# Editing a minibinder against a DksA C4-type domain protein

The starting design is a 66-residue minibinder with two helices, and the model cannot place it on the target with any confidence. That target is a DksA C4-type domain-containing protein from a Myxococcales bacterium.

Target: MSDIEAPQWSVQTAETWIKALLPEPVIRSELPGDVVLLQAGDPGQVVVRLKPAALRIGVFSQRWWRDRGVLVDETLIAVPWVRLPSSLVHAQAVVRSLIEAATALRRSRYFHCEVCQQQRPPELQVATSTGKRTCQTCWAEQ

Starting design: NDEDFFFEFEDYEDEDEYGEYYYEYSEKEFLKKIIRFLSNLIKKIPDKSIKKILRNIKKVLEEMLQ

Folding the sequences together gives this model.
């Protein structure tokens, strides 16, 4: 942090209220470098990394589940702790807004299943060249 | 810098670079950057209902600037 004085927000002071803003379930992991990783949603929607200097908000990527055991989220934005509003209400509003934006971006990649007429995550799409887009659940029930 | 090489690069105007220069940004100026980021994201989203959600989020942040 640029100022020598402790910032109001940090991993320690913000984790609890950031976790409360995330869609459930939230899976918490600790990574090297004093990073806390929060993976949120079922199916996954948002990934948050609480780093010593900044909060990183990312979108679940389908590529992470297919690459050789490495989870690689698509980082959407990084917010330095010192740039978050000092007011809790305002800090929550900023972080909530970014989490919702990441979730919306994830949802924009959903496809429309022509069988159940529901928006489904892209990883559930049946890999087919037929003219009817179908989710795995509907395909299995045929 | 090391774990950030996996990021999508379009529309994240200088966010990674700003991480090294945190000291010069006011809360208000950073809020404006977030709002600009949301505006650009809205342009890329074809889904109308998702756009509406993002516009509402943007409006909330714009009201915080007042």
């Amino acid at each position: 942090m640029s100022d020598i004085e402790a910032p109001q927000w940090s991993v320690q002071t913000a984790e609890t209220w950031i976790k409360a803003l995330l869609p459930e379930p939230v899976i918490r992991s600790e990574l090297p470098g004093d990073v806390v990783l929060l993976q949120a949603g079922d199916p996954g929607q948002v990934v948050v990394r609480l780093k010593p200097a900044a909060l990183r908000i990312g979108v679940f990527s389908q590529r992470w589940w297919r690459d050789r055991g490495v989870l690689v989220d698509e980082t959407l934005i990084a917010v330095p702790w010192v740039r978050l509003p000092s007011s809790l209400v305002h800090a929550q509003a900023v972080v909530r807004s970014l989490i919702e934006a990441a979730t919306a971006l994830r949802r924009s990649r959903y496809f429309h299943c022509e069988v159940c007429q529901q928006q489904r995550p892209p990883e559930l799409q049946v890999a087919t060249s037929t003219g009817k887009r179908t989710c795995q659940t509907c395909w299995a029930e045929q | 810098n090391d774990e950030d090489f996996f990021f999508e690069f379009e529309d994240y105007e200088d966010e990674d670079e700003y991480g090294e220069y945190y000291y010069e940004y006011s809360e208000k100026e950073f809020l404006k950057k977030i709002i600009r980021f949301l505006s650009n994201l809205i342009k890329k989203i074809p889904d109308k209902s998702i756009k509406k959600i993002l516009r509402n989020i943007k409006k909330v942040l714009e009201e915080m600037l007042q």

All structures and binding effects here are model predictions, and experiments might show something different. Each mutant is made from, and compared with, the best design so far, called the incumbent. Edited residues always belong to the binder.

## Glutamine in place of Phe30

Phe30, in the first helix, has no reliable contacts yet. What does a polar amide do here?

Result: The edit is predicted to weaken binding. The pose remains uncertain, so contacts offer no explanation.

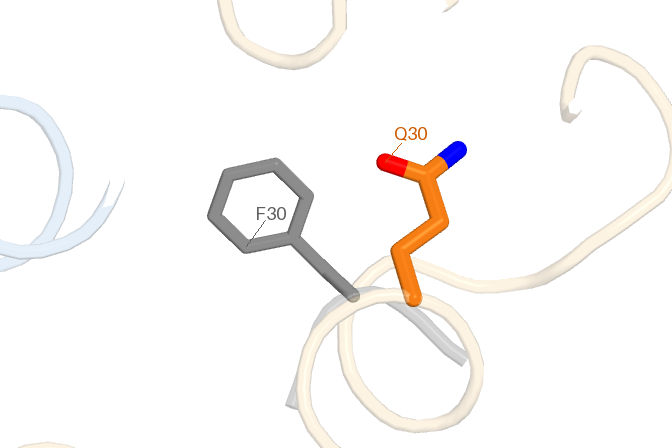
Glutamine in place of Phe30, old binder overlaid on the new pose, with the old side chain gray, the new orange, and no target residue (otherwise blue) near enough to draw. These views use one predicted model apiece and draw its polar contacts as dashes; the discussion ignores those that don't recur across predictions.

## Glutamate in place of both Gly19 and Ile57

These sit in the first and second helices respectively, neither with an established partner. What follows from adding two acids?

Result: The pair is predicted to strengthen binding, and this mutant becomes the incumbent. A pose emerges with Glu57 against target Ser97 and Glu100, while Glu19 makes no lasting contact. Glu57 may suit that polar patch, and replacing glycine may steady the helix, but their effects cannot be separated.

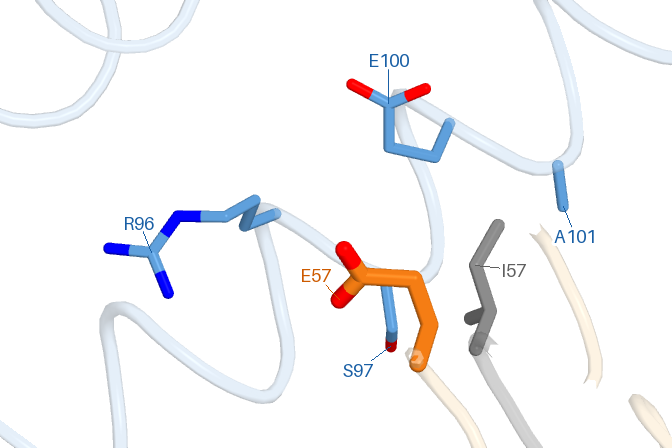
Glutamate in place of Ile57, with target Arg96, Ser97, Glu100 and Ala101.

## Tyrosine in place of Glu13, tryptophan in place of Leu41

Glu13 lies in a loop without a steady partner, while first-helix Leu41 rests on target Ala101. Is there room for rings?

Result: The mutant is computed to be strongly unfavorable. It has no dependable pose, perhaps because tryptophan crowds Ala101, though the tyrosine could contribute.

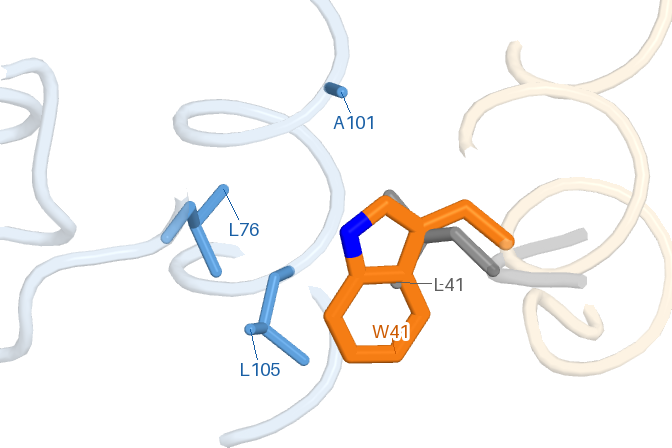
Tryptophan in place of Leu41, with target Leu76, Ala101 and Leu105.

## Phenylalanine in place of Tyr18, arginine in place of Leu31

In the first helix, Tyr18 has no stable contact and Leu31 grazes target Val94. How much do such marginal residues matter?

Result: These edits are predicted to impair binding severely. The placement becomes uncertain. A charge near hydrophobic Val94 is a plausible cause, but is not tested alone.

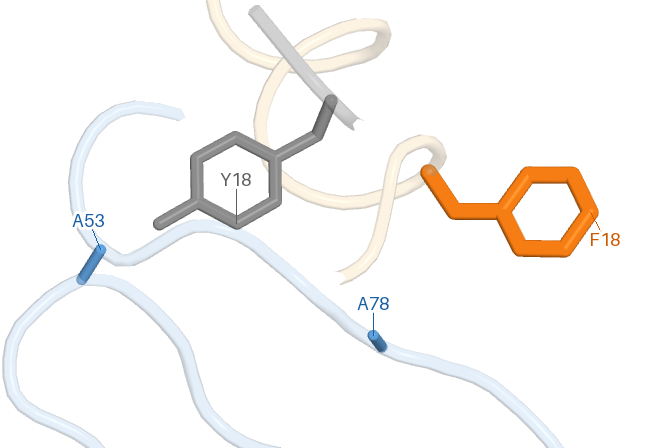
Phenylalanine in place of Tyr18, overlaid on the earlier pose, with target Ala53 and Ala78.

## Methionine in place of Phe7, phenylalanine in place of Tyr25

Loop residue Phe7 has no regular partner, and first-helix Tyr25 leans on target Arg83. What happens without one ring and one hydroxyl?

Result: The pair is predicted to be harmless, though no real gain, so the incumbent stays. The pose shifts, Met7 remains unengaged, and Phe25 hydrogen-bonds to Arg83 through backbone. The hydroxyl seems dispensable.

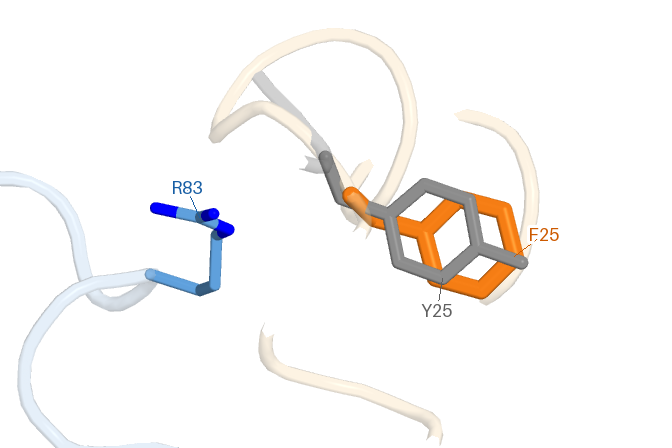
Phenylalanine in place of Tyr25, old binder overlaid on the new pose, with target Arg83.

## Threonine in place of Glu27

Glu27, in the first helix, lies against target Pro85. How does a shorter, uncharged residue fare?

Result: This edit is predicted to improve binding and is carried forward. The binder shifts, and Thr27 touches both Arg83 and Pro85 as Tyr25 lets go of Arg83. A compact polar side chain probably fits closer to this stretch of target.

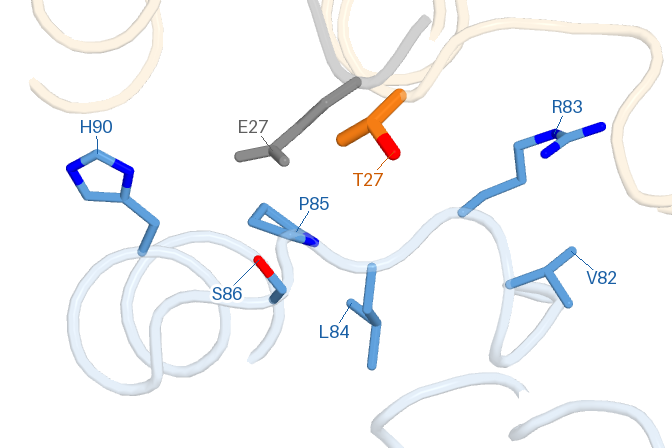
Threonine in place of Glu27, with target Val82 through Ser86 and His90.

## Tyrosine in place of Leu61

Second-helix Leu61 nestles against target Ala93, Val94 and Ser97. Does a larger side chain suit that surface?

Result: Tyrosine is predicted to be very harmful. No reliable pose survives, suggesting that the two helices meet too closely for a ring.

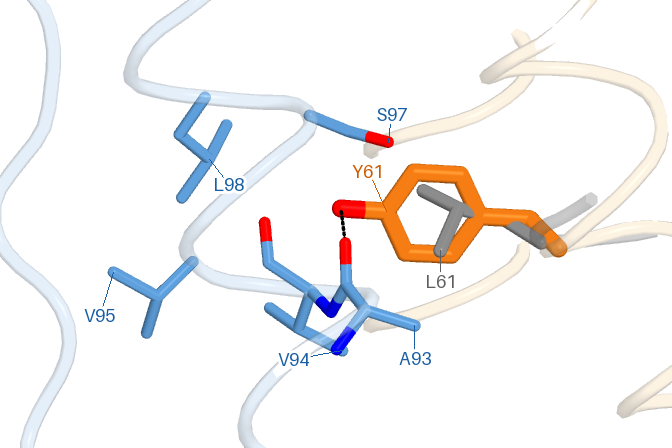
Tyrosine in place of Leu61, with target Ala93, Val94, Val95, Ser97 and Leu98.

## Phenylalanine in place of Met64

Near the end of the second helix, Met64 contacts target His90. What about pairing that ring with another?

Result: Predicted binding weakens sharply. The model can no longer seat the binder, possibly because a rigid ring cannot adapt as methionine does.

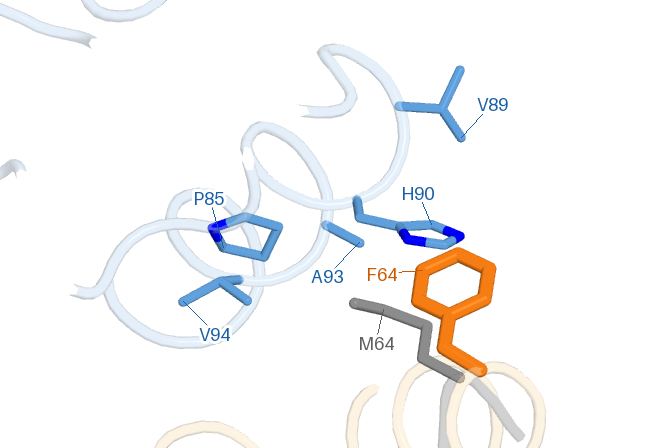
Phenylalanine in place of Met64, with target Pro85, Val89, His90, Ala93 and Val94.

## Alanine in place of Glu15, leucine in place of Met64

Loop residue Glu15 holds no steady contact, and Met64 meets target His90. Can two aliphatic residues stand in?

Result: The combination is computed to be highly unfavorable. The pose is uncertain, and either edit could be responsible.

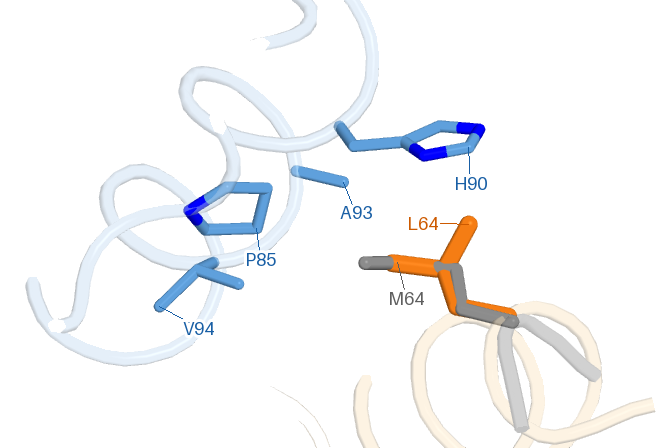
Leucine in place of Met64, with target Pro85, His90, Ala93 and Val94.

## Alanine in place of Glu15

What does replacing the unpartnered Glu15 do by itself?

Result: Predicted binding is about unchanged, and the incumbent stands. The pose moves, with Ala15 also unpartnered. This points to Leu64 as the likely trouble in the previous mutant.

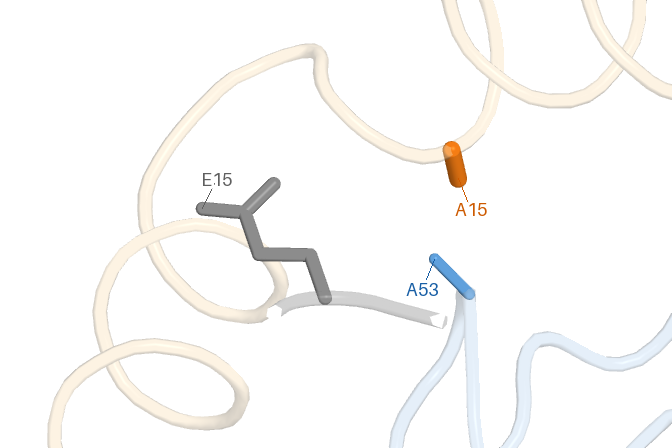
Alanine in place of Glu15, old binder overlaid on the new pose, with target Ala53.

## Alanine in place of Tyr23, leucine in place of Met64

First-helix Tyr23 only brushes target Arg83, while Met64 rests on target His90. How does leucine fare in this company?

Result: The mutant is predicted to impair binding greatly. Its placement is unreliable. Leucine's branching may fit poorly, although losing Tyr23 could also matter.

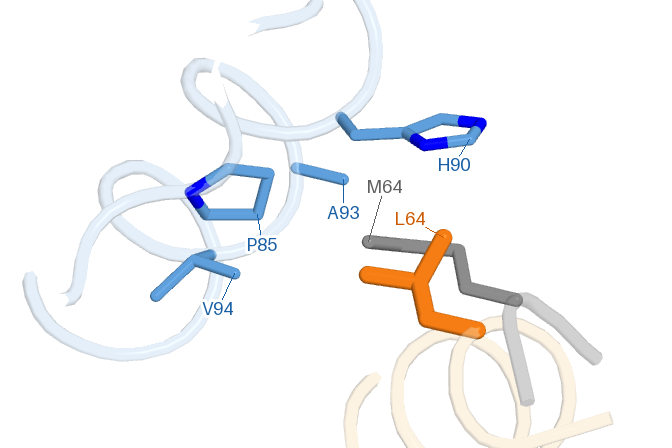
Leucine in place of Met64, with target Pro85, His90, Ala93 and Val94.

## Methionine in place of Tyr18, leucine in place of Phe30

Tyr18 now skims target Ala78, and Phe30 covers target Val79, Pro80 and Arg83. What comes of trading both rings for slimmer hydrophobic residues?

Result: Together the edits are predicted to be helpful, giving a new incumbent. Met18 has no lasting contact, and Leu30 keeps Val79 and Arg83. The pose shifts, bringing binder Phe37 onto target Ala101. Leucine may allow closer seating while staying hydrophobic, unlike glutamine, but neither edit can claim the credit alone.

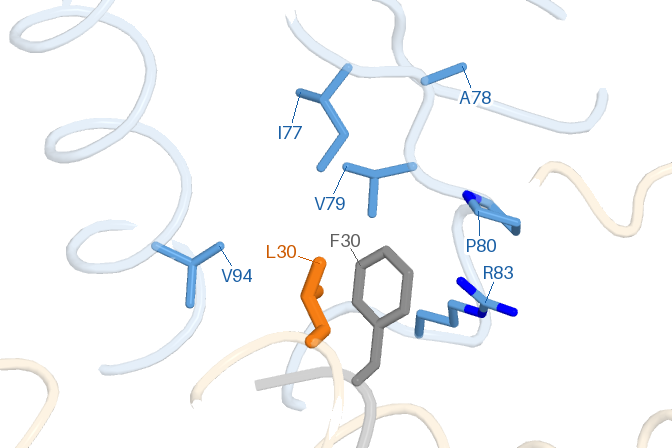
Leucine in place of Phe30, with target Ile77 through Pro80, Arg83 and Val94.

## Alanine in place of Tyr23, leucine in place of Met64, on the new incumbent

Tyr23 still brushes target Arg83, and Met64 still meets target His90. Does the changed background matter?

Result: The pair is again computed to be strongly unfavorable. This time a pose holds: Leu64 touches His90 and Ala23 has no steady partner. Binder Ile45 gains target Ala104, while Phe37 loses Ala101. These small changes do not explain so large a drop.

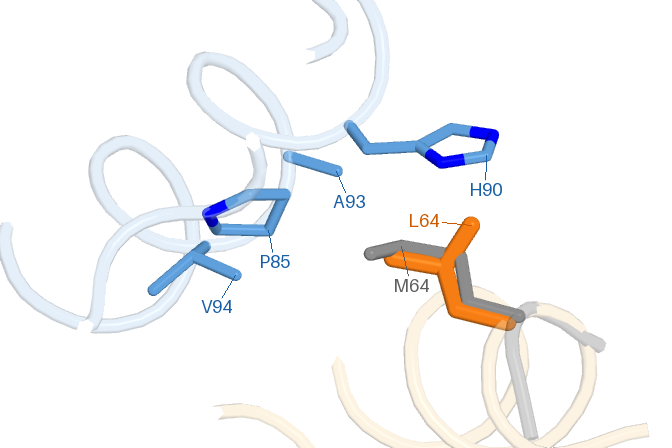
Leucine in place of Met64, with target Pro85, His90, Ala93 and Val94.

## Asparagine in place of Phe7, alanine in place of Leu31

Phe7 lacks a steady partner, and Leu31 just reaches target Val94. Can both be pared down?

Result: A large loss of binding is predicted, with no trustworthy pose. Both mutants that replace Leu31 fare badly, so it may support the binder's fold, though each carries another edit.

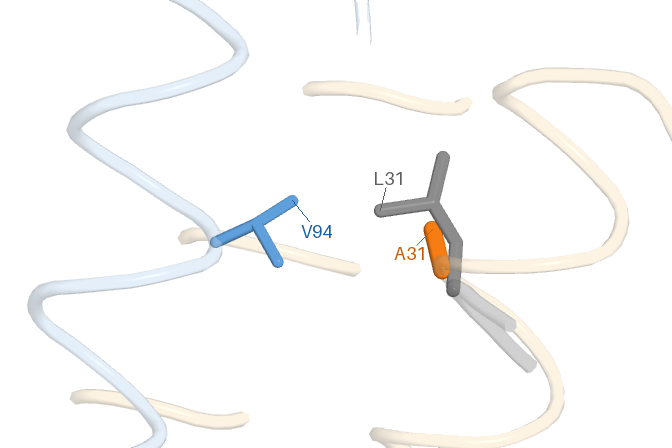
Alanine in place of Leu31, with target Val94.

## Valine in place of Ile45, phenylalanine in place of Leu54

Ile45, between the helices, lightly touches target Ala104 and Ser108. Second-helix Leu54 sits on target Glu100 and Ala104. What if one shrinks as the other grows?

Result: The exchange is predicted to be very harmful. The pose becomes doubtful, perhaps because the ring pushes the helices apart, though valine may share the blame.

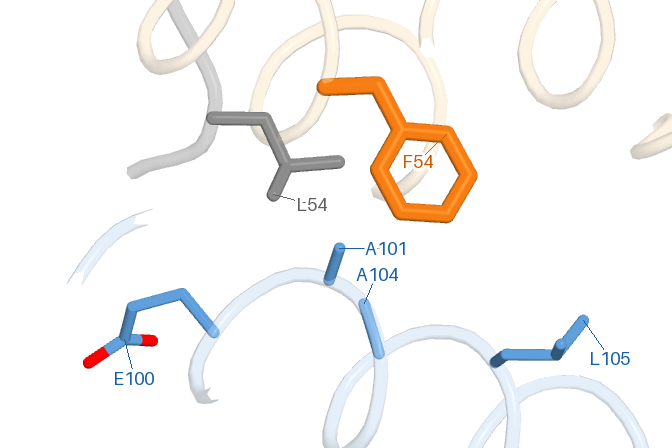
Phenylalanine in place of Leu54, with target Glu100, Ala101, Ala104 and Leu105.

## Alanine in place of Glu15, phenylalanine in place of Leu54

Glu15 has no stable contact, and Leu54 lies against target Glu100 and Ala104. How does the ring do with Ile45 intact?

Result: These edits are predicted to weaken binding heavily, leaving no clear pose. Since Ala15 was neutral in an earlier incumbent, Phe54 is the likelier cause.

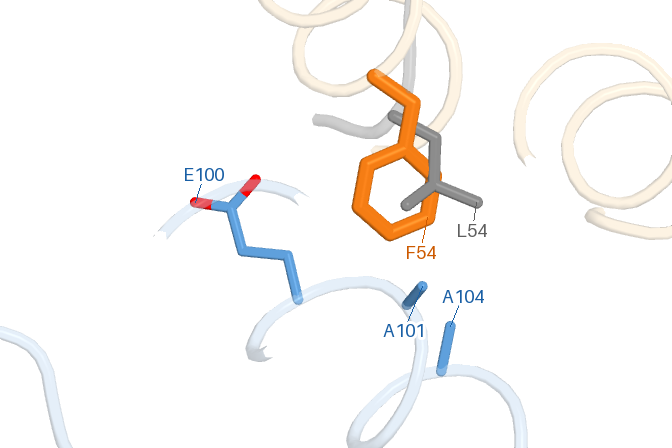
Phenylalanine in place of Leu54, with target Glu100, Ala101 and Ala104.

## The best design and what the target wants

The best design carries Met18, Glu19, Thr27, Leu30 and Glu57. It has a confidently modelled interface and is predicted to bind far better than the start.

Final design: NDEDFFFEFEDYEDEDEMEEYYYEYSTKELLKKIIRFLSNLIKKIPDKSIKKILRNEKKVLEEMLQ

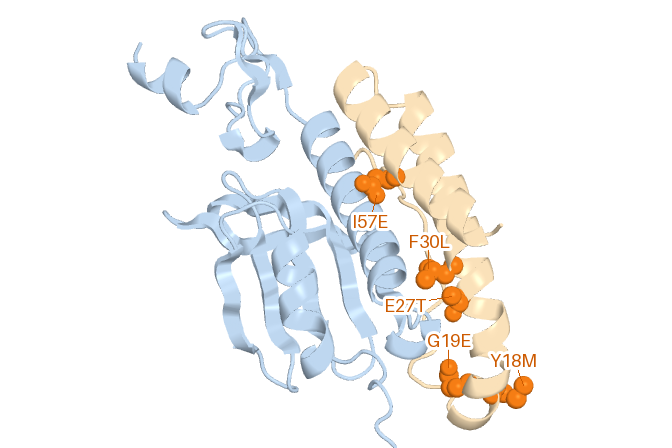
The final complex, target pale blue and binder pale orange, with side chains that differ from the start as orange spheres.

The predictions favor close hydrophobic packing along the target helix running from His90 to Arg109. From the binder's second helix, Met64 meets His90, Leu61 covers Ala93, Val94 and Ser97, and Ile50, Ile53 and Leu54 share Glu100 and Ala104. From the first, Ile34 meets Leu98, Phe37 meets Leu76 and Ala101, and Leu41 meets Ala101 and Leu105. In the binder's loop, Phe6 reaches Glu74, Leu105 and Arg109, and Phe9 reaches Ile77.

Two polar residues complete the modelled fit. Binder Glu57 forms a salt bridge with target Arg96, and binder Thr27 hydrogen-bonds to the backbone of target Arg83, beside Leu30 on Val79 and Arg83.

On the binder, then, the predictions favor an acid at 57, a small polar residue at 27, flexible methionine at 64, and leucine at 30, 31, 41, 54 and 61. They disfavor glutamine at 30, leucine at 64, and aromatic rings at 61, 64, probably 54 and possibly 41.